Student: The target is the multidrug efflux pump subunit AcrA from Crossiella.

Target sequence: MNEPSASERYRAITGQVDEAVRRMQKVDAERAKELSEVVRQAKARHEKAERQLEETEADLKESWREVGNLFYDERWFQMKPLPKPMLPADGLSMEQRTARIKAAQTALEELLRKRGGLIRRRD

Starting minibinder sequence: SKWDEFMEAWEAFLQQLVAAAKRHLEARRRAGGRSRRARRRIERRFRRQVRRPLRRLQEALDRLS

Predicted starting complex, target first:
Amino acid sequence: MNEPSASERYRAITGQVDEAVRRMQKVDAERAKELSEVVRQAKARHEKAERQLEETEADLKESWREVGNLFYDERWFQMKPLPKPMLPADGLSMEQRTARIKAAQTALEELLRKRGGLIRRRD
Amino acid sequence: SKWDEFMEAWEAFLQQLVAAAKRHLEARRRAGGRSRRARRRIERRFRRQVRRPLRRLQEALDRLS
């Protein structure tokens, strides 16, 4: 039975350290890849939410302006300017609320057109 | 959130105006357009039915600011 020399034991320990380092580097690389994907997805969700907020704000500003214009010649109807900018909203309910606002505004526009006598009632 | 409250107030206002406009057109149809007095009464009612929701909207927006 041959026992390893001190030099052979030193080389074996160094080899074990090198392999442990390589295993840690592989684990770190896999974790970095996983974290990178999490960051990418979070960034994509954030950018989508920002676009939805901007679109909603633009829709609300336009809705405000258009409704005010429906009553342009009505001196008894006075709207204040659009309120100061508000804090950002949670994004998910905004699409549904915007659709409801648009539908109500469209219905109002049609009804006020009929009130103004631009279109006679159809039978 | 304040956005949700604003959007709710705006939608509620528009719905109330839609209801007011529907009632106005129906009253105009029933009156037939022959009486100036009836038309003035119908118009005055419409203005009231719009002013009240408008006041409520402004009060709600004041609470948000």

All structures and shifts in binding described here come from prediction, not measurement.

In the first round, what does the binder change Q58N do?

Tutor: Predicted affinity increases, and this becomes the current lead. On the binder's second helix, Q58 hydrogen-bonds to the backbone of target Q78. N58 keeps that bond, adds one to the backbone of target K80, and rests against that residue. The shorter amide seems to fit this target loop better.

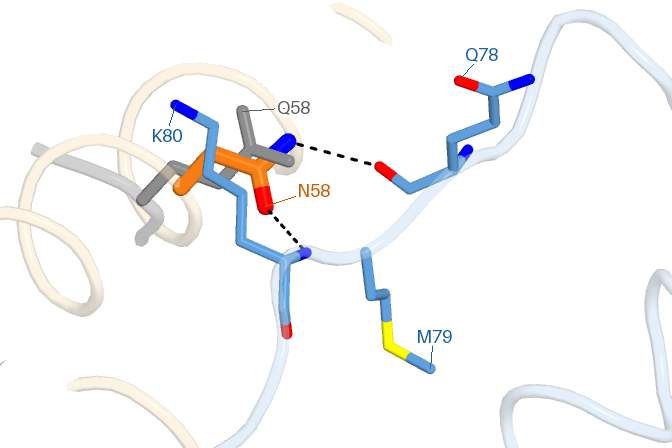
Q58N beside target Q78, M79 and K80, with the old side chain gray, the new one orange and target residues blue. The close-ups each come from a single predicted structure, whose polar contacts are dashed; a bond that most other predictions lack is treated as absent in the text.

Student: With N58 in place, what about M7L/H24F?

Tutor: That is expected to be a weaker binder. Both sit on the first helix. L7 keeps methionine's contacts with target L60, R97 and I101 and adds M94, while F24 loses histidine's contact with target R115. This round alone cannot divide the blame.

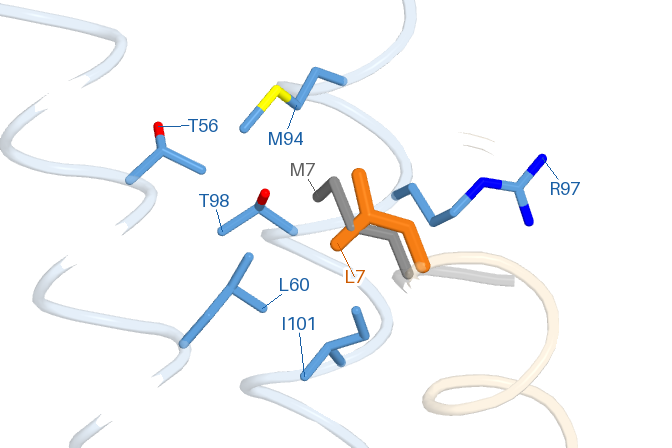
M7L among target L60, M94, R97 and I101.

Student: How does W10F fare?

Tutor: Predicted affinity is about the same, so W10 stays. In the first helix, it hydrogen-bonds to target S63 and lies against S63, W64, V67, M79 and I101. Phenylalanine gives up the bond and M79 but reaches target L60, suggesting that aromatic packing matters more here than the hydrogen bond.

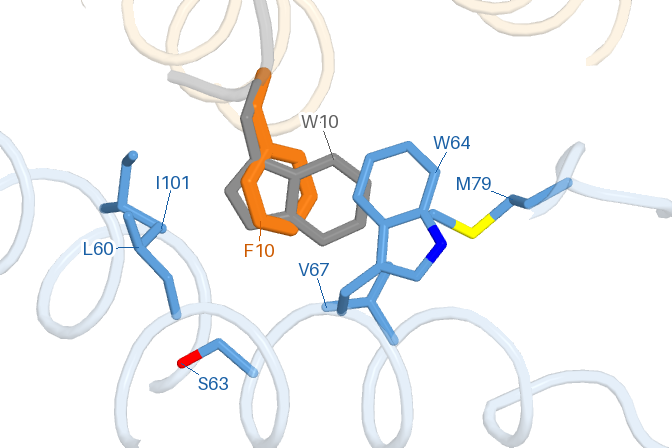
W10F with target L60, S63, W64 and M79.

Student: And E43M/N58Q?

Tutor: Predicted affinity decreases sharply. On the second helix, M43 trades a salt bridge with target R115 for contact with target I119, while Q58 loses asparagine's hold on target K80. Undoing the first round probably explains part of the drop, and removing the charge pair may add to it.

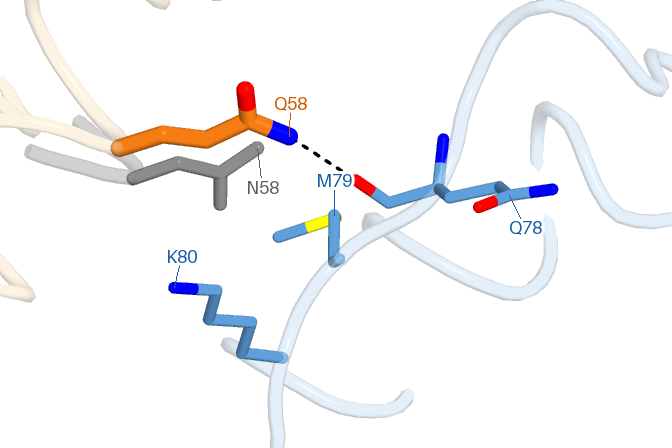
N58Q next to target Q78, M79 and K80.

Student: What happens with G32Q?

Tutor: Expected binding is essentially unchanged, and the change is not kept. Position 32 lies in the loop between the binder's helices, where neither glycine nor glutamine makes lasting contact with the target.

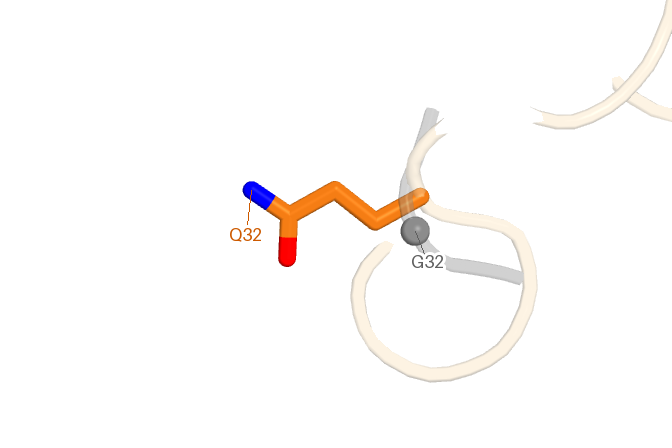
G32Q, with no target residue near enough to draw.

Student: What does L54R do?

Tutor: It is expected to be a much weaker binder. L54, on the second helix, nestles against target F77, Q78 and M79. Arginine still meets F77 and hydrogen-bonds to the target backbone at W76 and Q78, but loses M79. Those bonds probably cannot repay the cost of placing a charge in a largely nonpolar site.

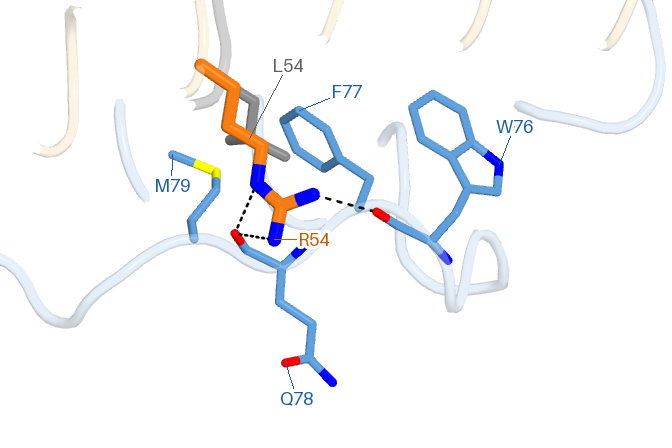
L54R against target W76, F77, Q78 and M79.

Student: How about E8D/L61I?

Tutor: Predicted affinity increases, and both changes join N58 in the current lead. On the first helix, D8 preserves glutamate's packing and salt bridge with target R97 using a shorter side chain. On the second, I61 keeps leucine's contact with target K80 and adds P83. A less flexible charge pair or a snugger fit against the loop could help, but neither change is tested alone.

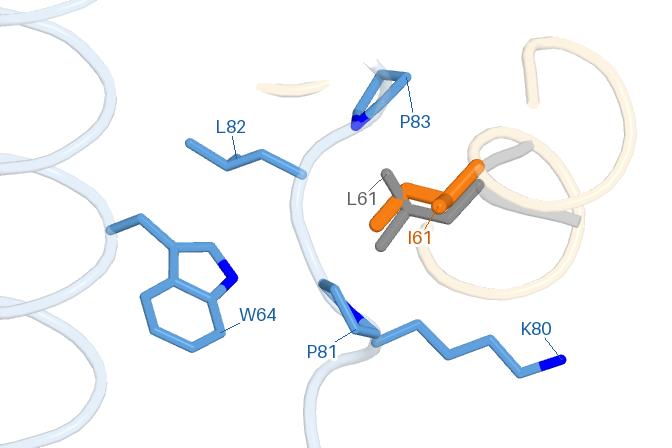
L61I near target W64, K80 and P83.

Student: What does H24F do by itself on that lead?

Tutor: It gives what is expected to be a weaker binder. Both rings lie against target R115 here, so that contact does not explain the decline. Histidine's polar ring may simply suit the charged surroundings better.

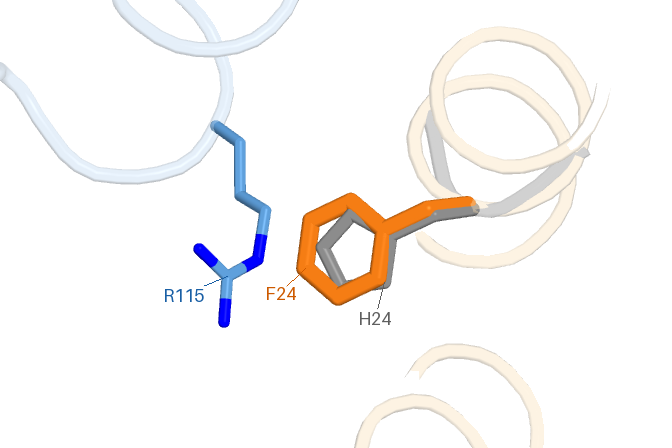
H24F alongside target R115.

Student: And W10F, now that D8 and I61 are present?

Tutor: Again predicted affinity holds about level, and the current lead stands. F10 makes the same exchange as before, gaining target L60 while losing M79 and the bond to S63. Binder F6, L57 and I61 also pick up target W64, which may compensate for the smaller ring.

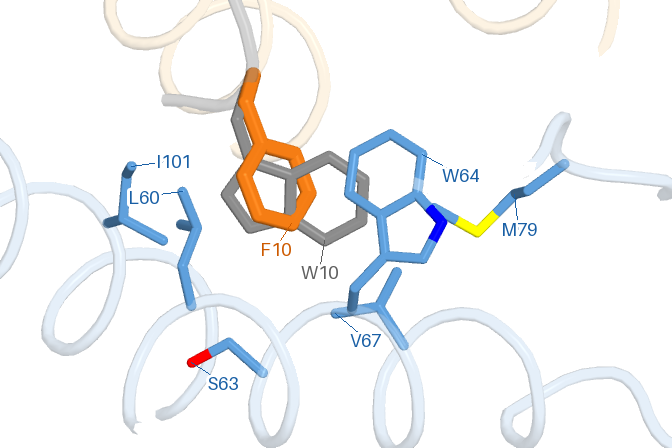
W10F amid target L60, S63, W64 and M79.

Student: What comes of H24F/G33P?

Tutor: There is a large decrease in predicted affinity. F24 touches target L118 instead of R115, while loop position 33 has no stable target contact as either residue. The drop exceeds that of H24F alone, so a rigid proline may compound it by restricting the binder's loop.

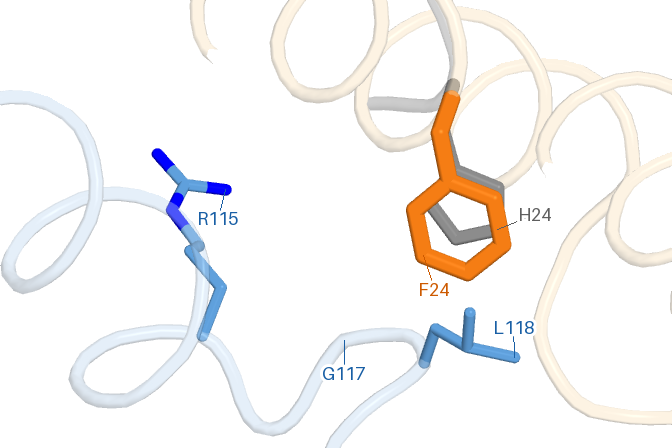
H24F with target R115, G117 and L118.

Student: What about W3F/F6L?

Tutor: Predicted affinity barely moves, and the pair is not adopted. Near the start of the first helix, F3 retains target L53, L60 and P85, exchanging E57, P83 and K84 for T56 and M94. Binder L6 retains target L60 and P83 but loses L82. Somewhat smaller hydrophobic residues apparently cover this patch adequately.

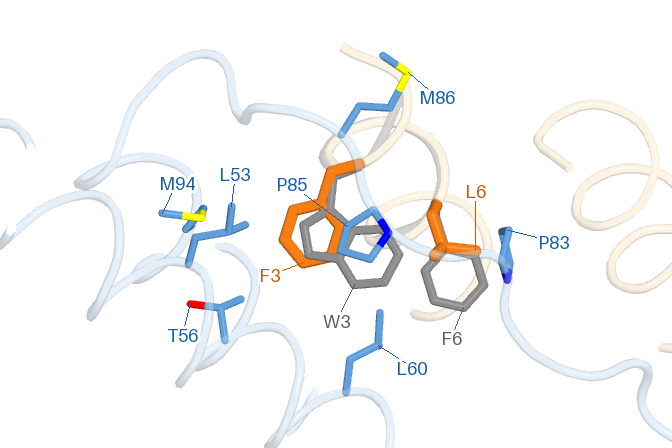
W3F/F6L among target L53, L60, P83, P85 and M94.

Student: And S1R/A21D?

Tutor: This is expected to be a far weaker binder. At the binder's tip, S1 only grazes target L87, P88 and A89, and R1 finds no regular partner. On the first helix, A21 sits against target L111; aspartate keeps that and adds target L118 and a salt bridge to R115. Burying a carboxylate beside leucines may cost more than the bridge returns, though R1 could contribute too.

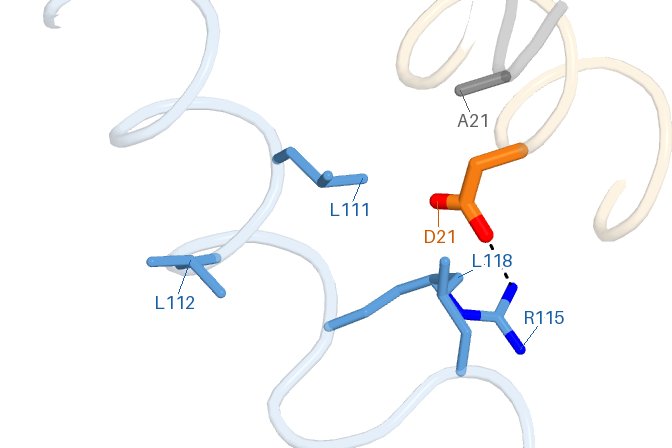
A21D beside target L111, L112, R115 and L118.

Student: How does F13D/E43D turn out?

Tutor: Predicted affinity decreases. On the first helix, F13 loses its contact with target F77 on becoming aspartate. Binder D43 keeps its charge but no longer pairs with target R115, presumably because it is too short. Either loss could be responsible.

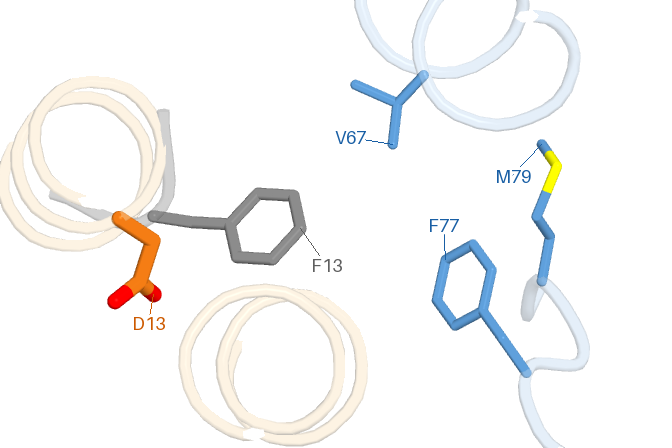
F13D near target V67, F77 and M79.

Student: What does M7L do alone?

Tutor: The result is expected to be a weaker binder. In the current lead, M7 reaches target T56, L60, R97, T98 and I101. Leucine gains target M94 but misses both threonines. Flexible, unbranched methionine probably threads between these target helices more easily.

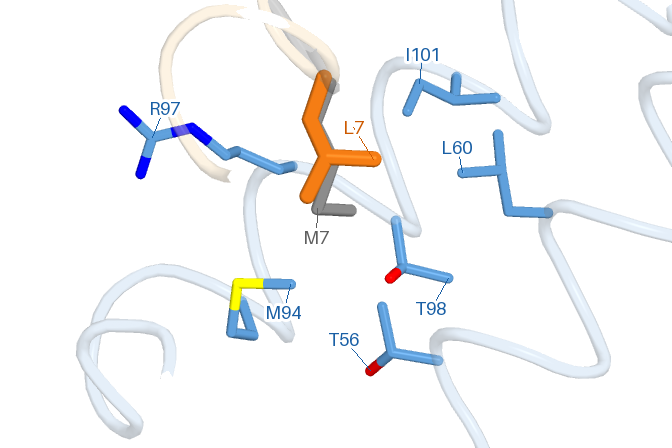
M7L surrounded by target T56, L60, M94, R97, T98 and I101.

Student: What about W10F/L25N?

Tutor: There is no clear shift in predicted affinity, so neither is carried forward. F10 still lies against target W64 and I101, without the S63 bond. Farther along the first helix, L25 touches target L111, K114 and R115, whereas N25 hydrogen-bonds to the backbone of target L111. That bond may offset the lost packing.

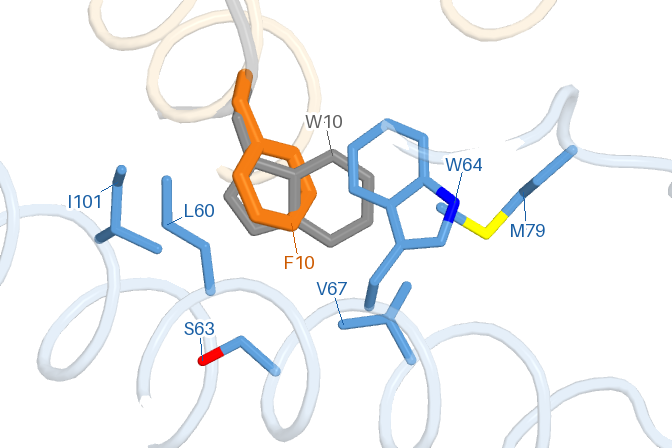
W10F facing target S63, W64, V67 and I101.

Student: And W3V/A21L?

Tutor: Predicted affinity falls steeply. V3 loses all of tryptophan's partners, including target L53, L60 and P85, and touches only M86 and A89. Binder L21 adds target L112 to alanine's contact with L111. Valine may be too small for its site, or leucine too bulky for its own; the pair leaves that open.

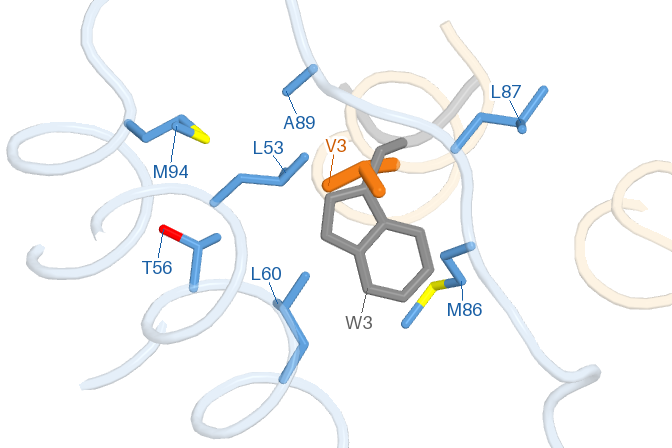
W3V with target L53, L60, M86 and A89.

Student: What happens with W10F/G33P?

Tutor: It is expected to bind about as well as the current lead, which stays. F10 again gains target L60 and lets go of S63 and M79, while binder P33 has no settled target contact. Proline thus seems tolerable here, and its apparent cost alongside H24F may depend on that pairing.

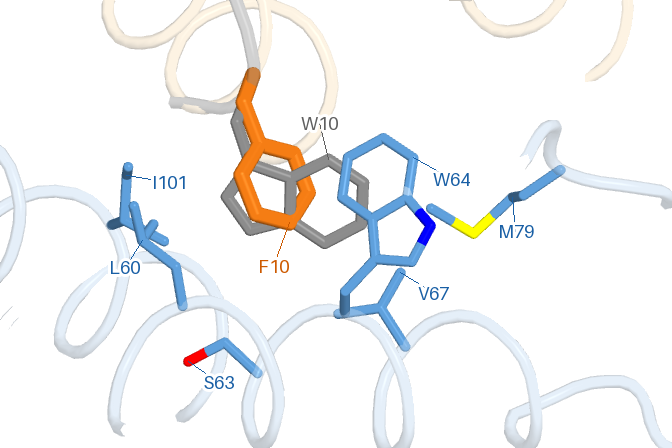
W10F near target L60, W64, V67 and I101.

Student: How about E43Q/L54K?

Tutor: Predicted affinity decreases. Q43 replaces the salt bridge to target R115 with a hydrogen bond to the backbone of target L118. Binder K54 still touches target F77 and Q78 and bonds to the Q78 backbone, but, like arginine, loses M79. Both changes echo earlier setbacks, though their shares cannot be separated.

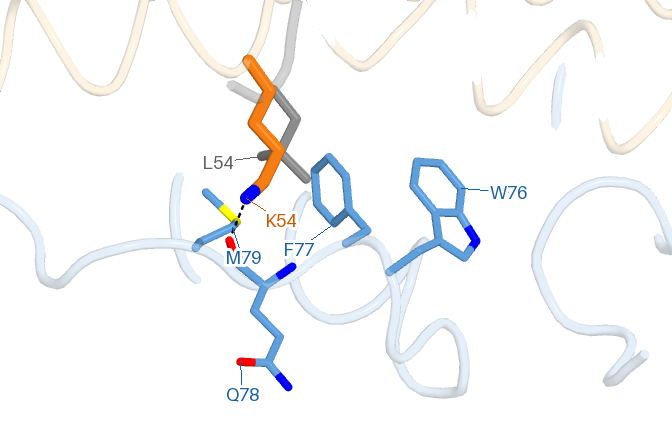
L54K beside target W76, F77, Q78 and M79.

Student: Which design comes out best overall?

Tutor: The one carrying E8D/Q58N/L61I, which is expected to be a much stronger binder than the starting design and has a confidently modelled interface.

Final sequence: SKWDEFMDAWEAFLQQLVAAAKRHLEARRRAGGRSRRARRRIERRFRRQVRRPLRRLNEAIDRLS

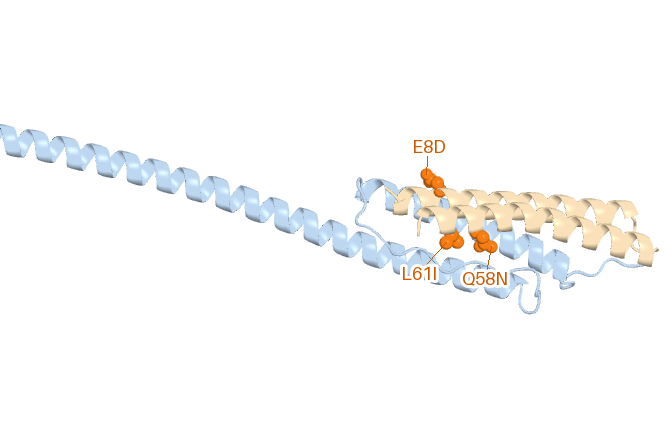
The whole final complex, with the target pale blue, the binder pale orange and the side chains of E8D/Q58N/L61I as orange spheres.

Student: So what does this target want from a binder?

Tutor: The predictions favor a hydrophobic face along the binder's first helix: an aromatic residue at 3, phenylalanine at 6 (or leucine, tried only with F3), methionine over leucine at 7, and tryptophan or phenylalanine at 10. Binder F13, L14, L17 and V18 continue that face, although none is tested alone. Beyond them, they favor keeping small A21 and polar H24.

On the second helix, they favor nonpolar L54 against target F77 and M79, and a short amide at 58 that bonds to the target backbone at Q78 and K80. Binder I61 is favored together with D8. Acidic binder residues meet the target's positive charges: D4 and D8 pair with R97, E43 with R115, and D62 with K80.

The predictions argue against a positive charge at binder position 54 and phenylalanine at 24. Less certainly, since these come in pairs, they discourage valine at 3, aspartate at 13, charge or bulk at 21, and replacing E43. New polar contacts look most useful where they add to existing packing without bringing a charge into a nonpolar site.